# A nanobody against a 2Fe-2S cluster binding domain

The target was a 2Fe-2S iron-sulfur cluster binding domain-containing protein from a Saprospiraceae bacterium.

Target sequence: MEWLTVYIRDKNQIDHAIQIPNEASYSLMELLKASELPILGTCGGMALCASCHIYVHSENILPGMKDAEELLLDSLVNSQTNSRLSCQIPVGDYLDQLIIEIADQ

Starting nanobody, numbered sequentially along the chain: QVQLVESGGGLVQAGGSLRLSCAASRSISTILIMGWYRQAPGKQRELVADITNSGSTRYADSVKGRFTIARDNAKNTAYLQMNSLKPEDTAVYYCNAFDRDRLGESLWGQGTQVTVSS

Structure prediction before any mutation:
């Protein structure tokens, strides 16, 4: 089984690394939730709320945003050009060495 | 283990400039993000600017166009150039680092006071 490393700054400014399986049936949010880090909201992974909002700091090339993700992010006061919704990012090879920060609500 | 030491704060008149330095006690090659946060009395600590190991930068809206962050790996130091200072920039400025070798921690400097008089 291939494993990927993701670096995470949580809501309390504590820095973590997690190992995630390279399994495309999961989203990044689902694996972050499984890691027991204090990072998840209440949206259930449907990309319809801001609780899975992250900032992507590394240069990884991620799958593009769909219209619903873009519209939601545009509505957020704390959204930045590097904002994504982690529930909208499937697991894949492109996540290895990803550096993210959990956005504050 | 790494320690972060800020310097360059002080008292300055509105419209003036200051340059903050954050010196690390060792190589910053493992530091993924360096940056500054600030805290004014009675307020929560807020991001001012940060810079990644690849050179990507982020600025608070209130400082865009006036502040510039840079990182010098050879000197193990990050810099914050603060121009056109305003009284609302008055705060304690804290250096912060995301070091992949210090996981499970929050790495902060001791803070340096910046006071902007009108």
């Amino acid at each position: 089984m291939e494993w990927l490393t993701v670096y995470i700054r949580d809501k309390n400014q504590i820095d973590h690394a997690i190992q995630i399986p390279n399994e495309a049936s999961y989203s990044l949010m689902e694996l972050l939730k499984a890691s027991e880090l204090p990072i998840l909201g209440t949206c259930g992974g449907m990309a319809l709320c801001a609780s899975c909002h992250i900032y992507v700091h590394s240069e990884n090339i991620l799958p593009g945003m769909k219209d619903a993700e873009e519209l939601l992010l545009d509505s957020l006061v704390n959204s930045q050009t590097n904002s994504r919704l982690s529930c909208q990012i499937p697991v894949g090879d492109y996540l290895d060495q990803l550096i993210i920060e959990i956005a504050d609500q | 283990q790494v320690q972060l030491v800020e310097s360059g704060g002080g008292l300055v008149q509105a419209g003036g400039s200051l340059r903050l330095s954050c010196a690390a006690s060792r190589s910053i090659s493992t530091i993924l993000i360096m940056g500054w946060y600030r805290q004014a009395p009675g307020k929560q600590r807020e991001l001012v600017a940060d810079i990644t190991n690849s050179g990507s930068t982020r600025y608070a809206d209130s400082v865009k166009g006036r502040f510039t962050i840079a990182r010098d790996n050879a000197k193990n130091t990050a810099y914050l150039q603060m121009n056109s200072l305003k009284p609302e920039d008055t705060a304690v400025y804290y250096c912060n680092a995301f070091d992949r070798d210090r996981l499970g921690e929050s790495l902060w400097g001791q803070g340096t006071q910046v006071t902007v008089s009108s």

Every structure and binding outcome below is a prediction drawn from a modeled interface, not a measurement.

## The CDR3 main chain and the region around target His57

In round 1, binding to the target after E105K was predicted to be reduced. Glu105, in the binder's CDR3, had formed a main-chain hydrogen bond with the backbone of target Asp15. With lysine there, the nanobody could not be placed reliably on the target. Lysine offers the same backbone groups, so the old contact did not explain the loss, and the starting design remained the incumbent.

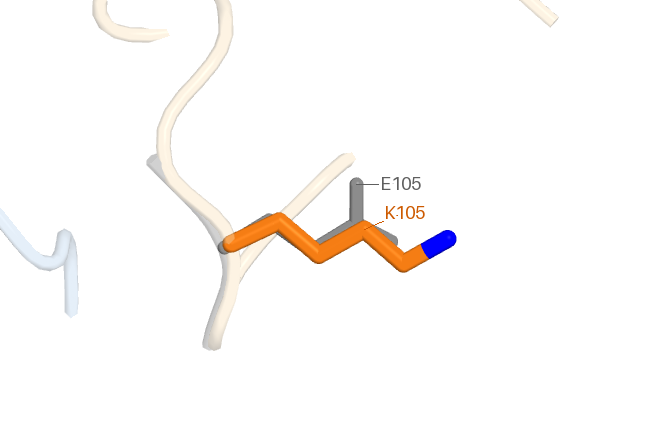
The E105K site, with the old side chain in gray and the new one in orange; target residues, blue in the close-ups, are too distant to appear here. The close-ups each come from a single predicted structure, whose polar contacts are dashed; the text follows the consensus of the predictions, so the two can differ.

Introducing T52L into the binder in round 2 sharply lowered its predicted affinity. Thr52 of CDR2 had only grazed target His57, and the leucine variant had no dependable binding orientation. A residue that makes little contact may still have little room around it, and the longer leucine possibly crowded this spot.

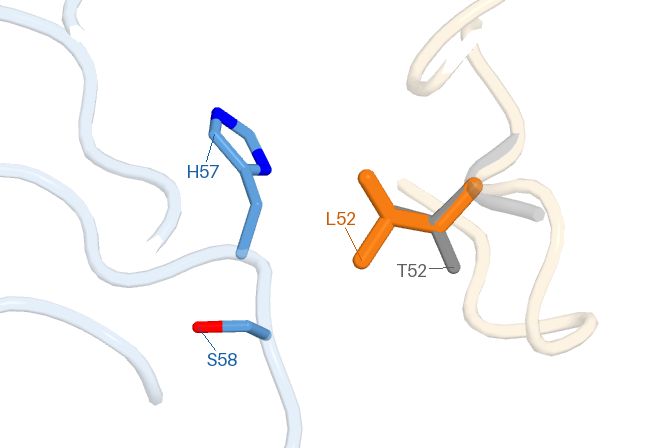
T52L, overlaid on the earlier pose, with target His57 and Ser58.

With I33L in place in round 3, modeled binding was stronger than for the incumbent. This CDR1 residue lay against target His57 both before and after the change. The two side chains are equally large and nonpolar, but leucine branches one carbon farther from the backbone, which may have given a better fit to the histidine ring. I33L was carried forward.

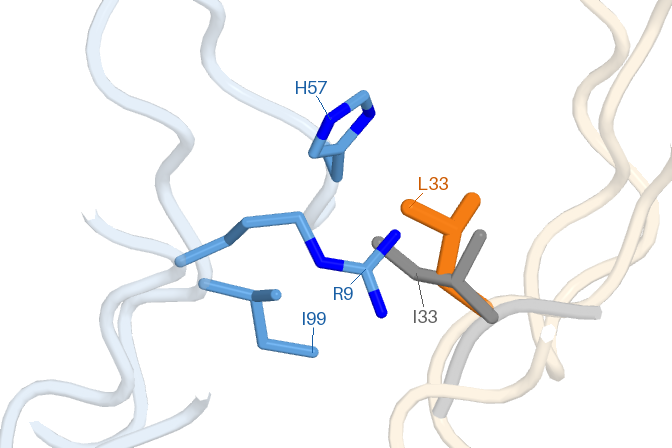
I33L with target Arg9, His57 and Ile99.

Given S54R, the round 4 variant was expected to fall short of the incumbent. Ser54 of CDR2 had hydrogen-bonded to target Glu59, whereas arginine scarcely reached that residue and formed no salt bridge. Binder Arg58 also lost a hydrogen bond to target Gln80. Opposite charges pair well only when geometry allows, and arginine was probably too long for a partner already within reach of serine.

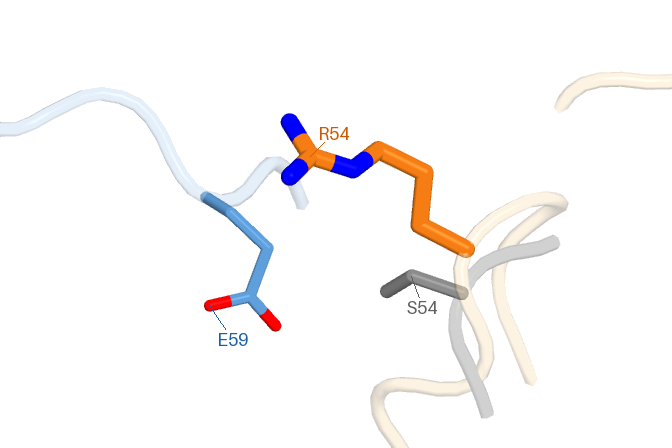
S54R with target Glu59.

## CDR3 and the target's strands

In round 5, predicted binding after S106R was greatly reduced. The binder's Ser106 had made a hydrogen bond to the backbone of target Gln13, next to the main-chain pairing with Asp15. The arginine variant found no convincing position on the target. Where two backbones run this close, there may be no space for a long, charged side chain.

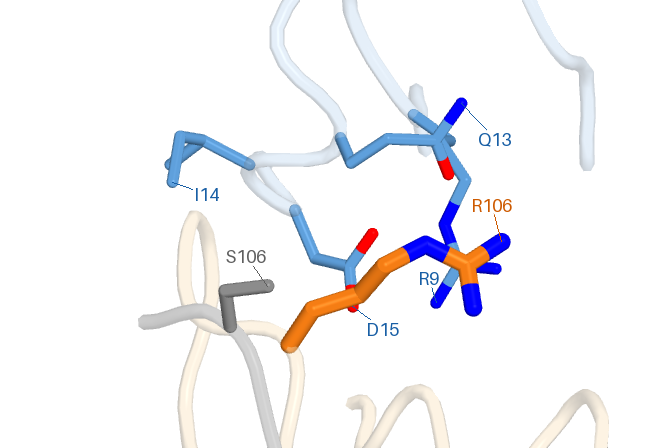
S106R, overlaid on the earlier pose, with target Arg9, Gln13, Ile14 and Asp15.

Introducing S106N in round 6 also cut the computed affinity severely. Asparagine is neutral and much shorter than arginine, yet the modeled complex was again unreliable, with no assured replacement for the serine's bond to target Gln13. Charge alone therefore seemed an unlikely explanation at this position, and size or hydrogen-bond geometry a more likely one.

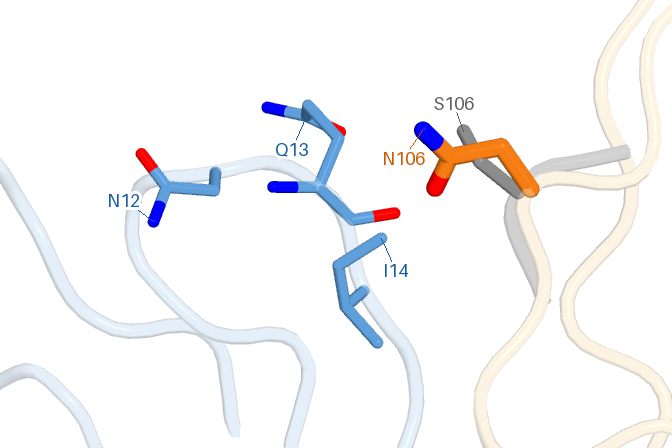
S106N with target Asn12, Gln13 and Ile14.

With L103R in place in round 7, binding was predicted to be far weaker than for the incumbent. Leu103 of CDR3 had rested across target Asp15, His16 and Ala17. Arginine might have seemed a natural partner for the aspartate, but no trustworthy arrangement of the complex emerged. The leucine apparently supplied a nonpolar cover for this strand that a charged group could not provide.

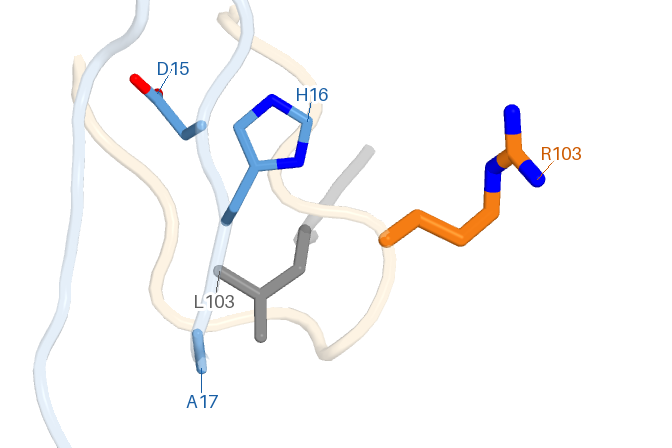
L103R, overlaid on the earlier pose, with target Asp15, His16 and Ala17.

Given S106T, the round 8 variant was expected to bind less well than the incumbent. Threonine preserved the hydrogen bond to the backbone of target Gln13, although the bond from binder Arg58 to target Gln80 disappeared. The penalty was milder than with arginine or asparagine. Together, these variants suggested that the site favored a small hydroxyl side chain, with even an added methyl group carrying a cost.

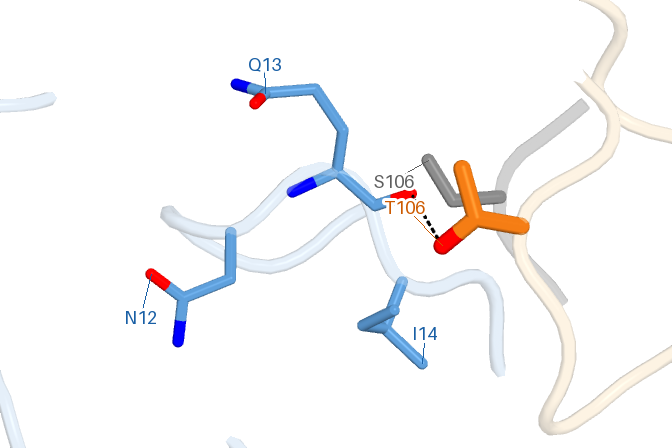
S106T with target Asn12, Gln13 and Ile14.

In round 9, modeled binding after L103F was reduced. Of the three target residues that the binder's leucine had covered, phenylalanine touched only Ala17, giving up Asp15 and His16. The bond between binder Arg58 and target Gln80 was lost here too. Nonpolar character was evidently not enough, perhaps because a rigid ring could not follow the strand as leucine did.

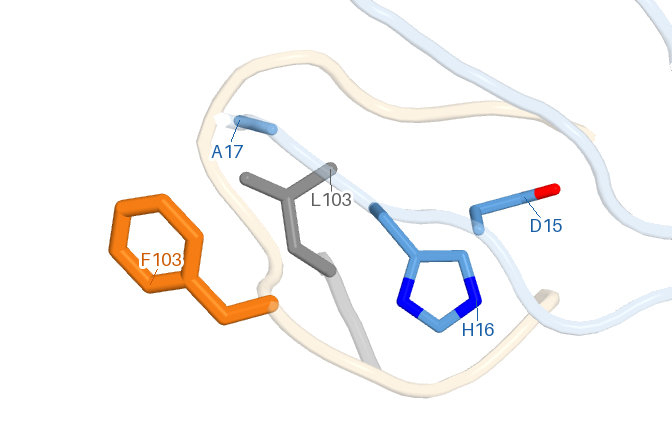
L103F with target Asp15, His16 and Ala17.

Introducing F98I in round 10 lowered the predicted affinity steeply. Phe98 of CDR3 had nestled against target Tyr7, Ile8, Arg9 and Asp15, bridging two strands. With isoleucine, the position of the nanobody became uncertain. A flat aromatic ring can lie against both tyrosine and arginine side chains, and the smaller, branched isoleucine probably could not fill the same space. The incumbent still carried I33L alone.

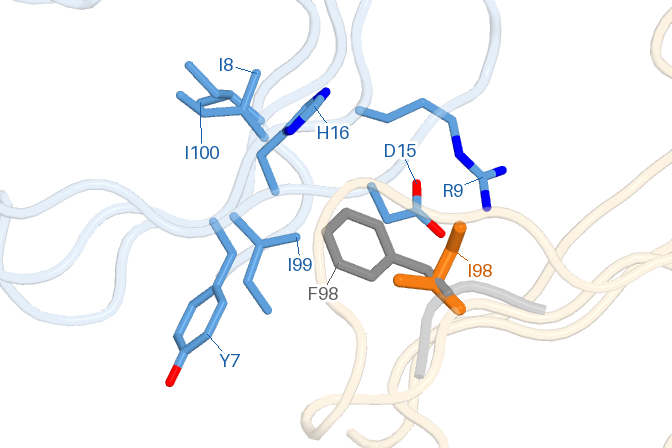
F98I, overlaid on the earlier pose, with target residues including Tyr7, Ile8, Arg9 and Asp15.

## CDR2 and the packing residues of CDR3

With R58V in place in round 11, computed binding was stronger than for the incumbent. Arg58 of CDR2 had formed a salt bridge with target Glu101 and had both packed against and hydrogen-bonded to target Gln80. Valine gave these up and settled against target His57 and Asn82.

The surrounding contacts changed as well. Binder Asp50 no longer sat near the like charge of target Glu101 and instead lay against target His57, making a hydrogen bond to it. Binder Tyr37 gained a hydrogen bond to target Glu101, while binder Thr52 and Arg100 lost their packing with target His57 and Tyr7, respectively. The short valine seemed to permit a better overall fit, worth more than the salt bridge. R58V joined I33L in the incumbent.

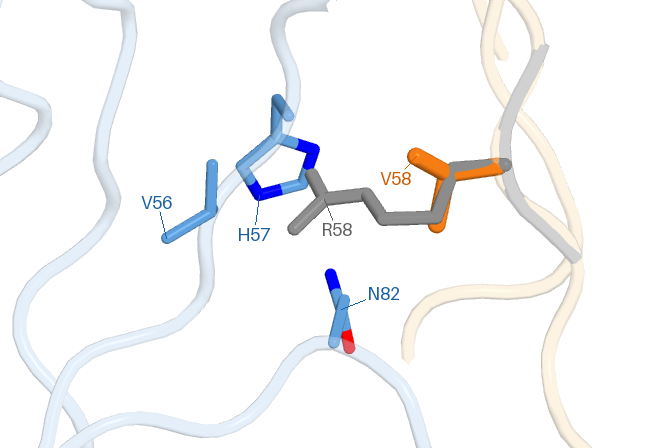
R58V, with the old binder overlaid on the new pose, beside target Val56, His57 and Asn82.

Given L103V, the round 12 variant was expected to fall short of the incumbent. The binder's Leu103 now contacted target His16 and Ala17, and valine retained only His16. It was presumably too short to span both. Since the larger phenylalanine had also lost contacts and arginine had fared worse still, this site appeared to need a nonpolar side chain of about leucine's reach.

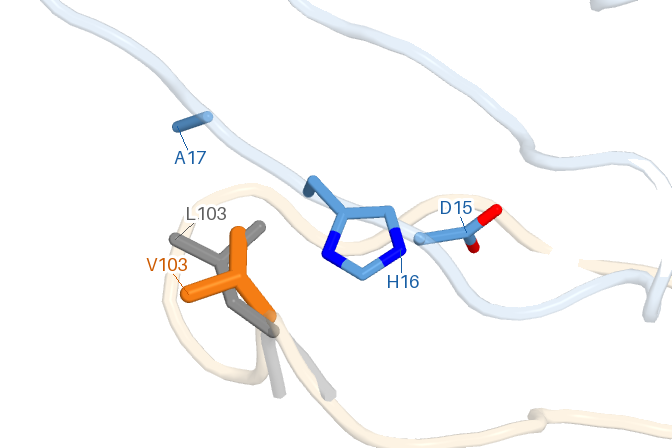
L103V with target Asp15, His16 and Ala17.

In round 13, binding after F98S was predicted to be much reduced. In this incumbent, binder Phe98 touched target Ile99 as well as Tyr7, Ile8, Arg9 and Asp15. The serine variant yielded no credible bound structure. Replacing the ring with a small polar group most likely removed the packing that anchored CDR3 among these residues.

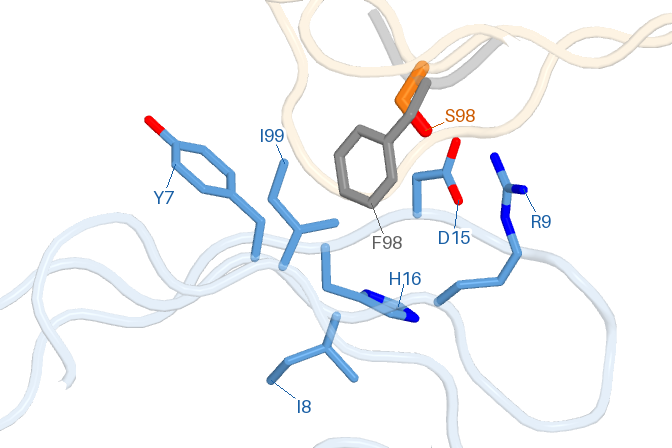
F98S, overlaid on the earlier pose, with target residues including Tyr7, Arg9, Asp15 and Ile99.

Introducing S56F in round 14 raised the binder's predicted affinity. Ser56 of CDR2 had touched only target Glu59, whereas phenylalanine spread over His57, Ser58 and Glu59 of the same loop. In the binder's framework, Asp61 gained packing with target Gln80 and a hydrogen bond to the backbone of target Thr81. Binder Ser54 lost its bond to target Glu59, but the wider coverage and new framework contacts apparently outweighed it. S56F was retained alongside I33L and R58V.

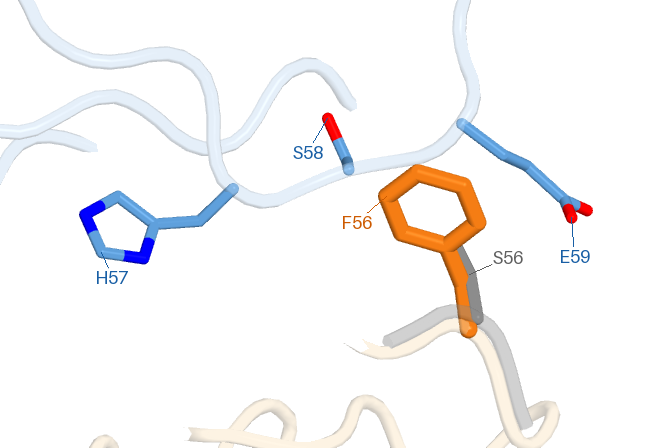
S56F with target His57, Ser58 and Glu59.

With F98Y in place in round 15, modeled binding was far weaker than for the incumbent. Tyrosine adds only a hydroxyl to the binder's phenylalanine, yet the packing against target Tyr7, Ile8, Arg9, Asp15 and Ile99 gave way to a poorly defined complex. The hydroxyl may have clashed or been buried without a partner. Taken with the isoleucine and serine results, this suggested a site closely matched to phenylalanine in both shape and polarity.

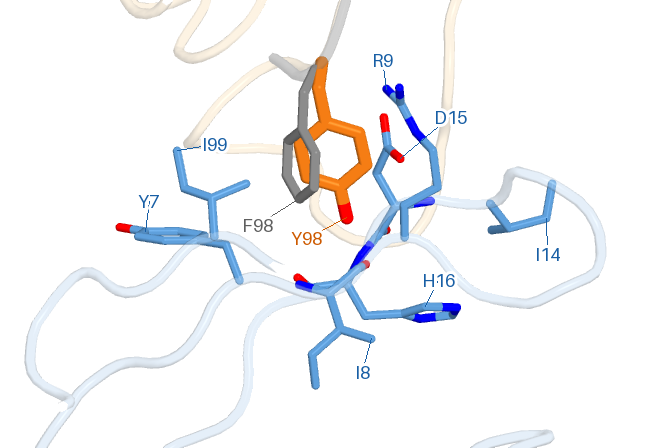
F98Y, overlaid on the earlier pose, with target residues including Tyr7, Arg9, Asp15 and Ile99.

## CDR3 around target Asp15 and Arg9

Given G104F, the round 16 variant was expected to fall well short of the incumbent. Gly104 of CDR3 had shared a backbone hydrogen bond with target Asp15. Phenylalanine made no lasting contact with the target, the nanobody shifted, and binder Phe98 came away from target Arg9. Glycine allows close approaches and backbone angles that other residues resist, and the strand pairing may have depended on either property.

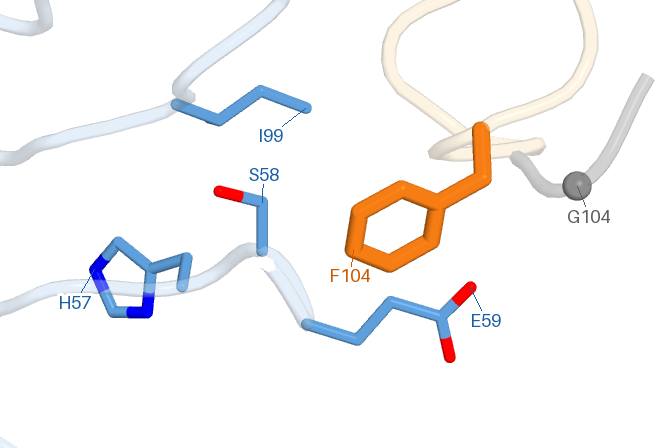
G104F, with the old binder overlaid on the new pose, beside target His57, Ser58, Glu59 and Ile99.

Round 17 repeated F98I on the current incumbent, and predicted binding was again greatly reduced. Isoleucine held none of the phenylalanine's contacts consistently. Binder Glu105 also lost its main-chain bond to target Asp15, and binder Ser106 its bond to the backbone of target Gln13. The ring thus seemed to support the neighboring hydrogen bonds, a role for which the improved CDR2 could not compensate.

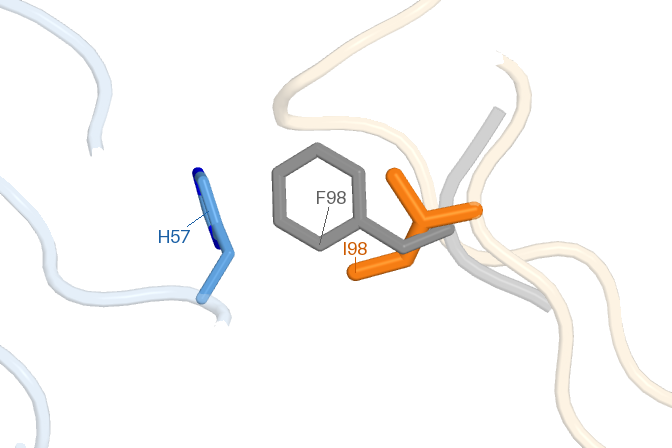
F98I, with the old binder overlaid on the new pose, beside target His57.

Introducing N96R in round 18 markedly lowered the computed affinity. Asn96 of CDR3 had hydrogen-bonded to target Arg9, and the arginine variant could not be positioned with confidence. The change replaced a compact, neutral partner with a bulky positive one, so repulsion and crowding were both plausible causes. The incumbent was kept.

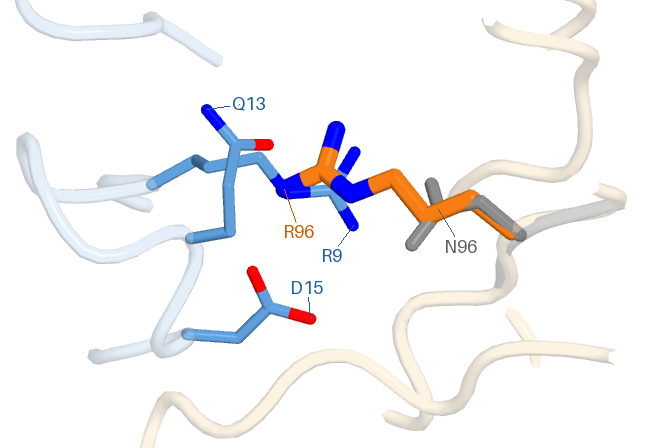
N96R, overlaid on the earlier pose, with target Arg9, Gln13 and Asp15.

## The resulting interface

The best design overall carried I33L + S56F + R58V. It was predicted to bind far better than the starting nanobody, with a confidently modeled interface.

Final sequence: QVQLVESGGGLVQAGGSLRLSCAASRSISTILLMGWYRQAPGKQRELVADITNSGFTVYADSVKGRFTIARDNAKNTAYLQMNSLKPEDTAVYYCNAFDRDRLGESLWGQGTQVTVSS

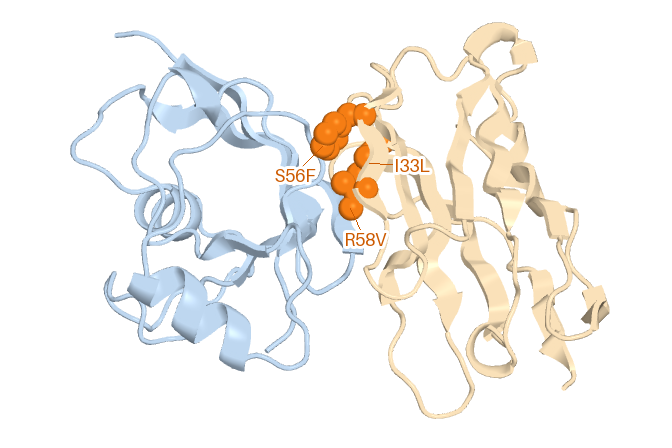
The whole final complex, with the target in pale blue, the binder in pale orange and the side chains that differ from the start as orange spheres.

Along the target's strands, the predictions favored leaving CDR3 intact. Binder Phe98 supplied an unsubstituted aromatic ring for target Tyr7, Ile8, Arg9, Asp15 and Ile99, and Leu103 a medium-sized nonpolar cover for target His16 and Ala17. Binder Gly104 and Glu105 paired with the backbone of target Asp15, the small hydroxyl residue Ser106 bonded to the backbone of target Gln13, and the neutral Asn96 met target Arg9.

Around target His57, the predictions favored well-fitted nonpolar side chains on the binder: leucine at 33, an aromatic ring at 56 and a short valine at 58, with Asp50 providing a hydrogen bond. The framework contributed too, with binder Leu47 against target His57, Tyr37 bonded to target Arg9 and Glu101, Asp61 bonded to target Gln80 and Thr81, and Trp108 against target Gln13.

The predictions argued against new positive charges at binder positions 54, 96, 103, 105 and 106, even near acidic target residues. They also disfavored added bulk at 52, 104 and 106, and every replacement tried for Phe98 or Leu103. In these models, the target rewarded close shape matching more than added charge.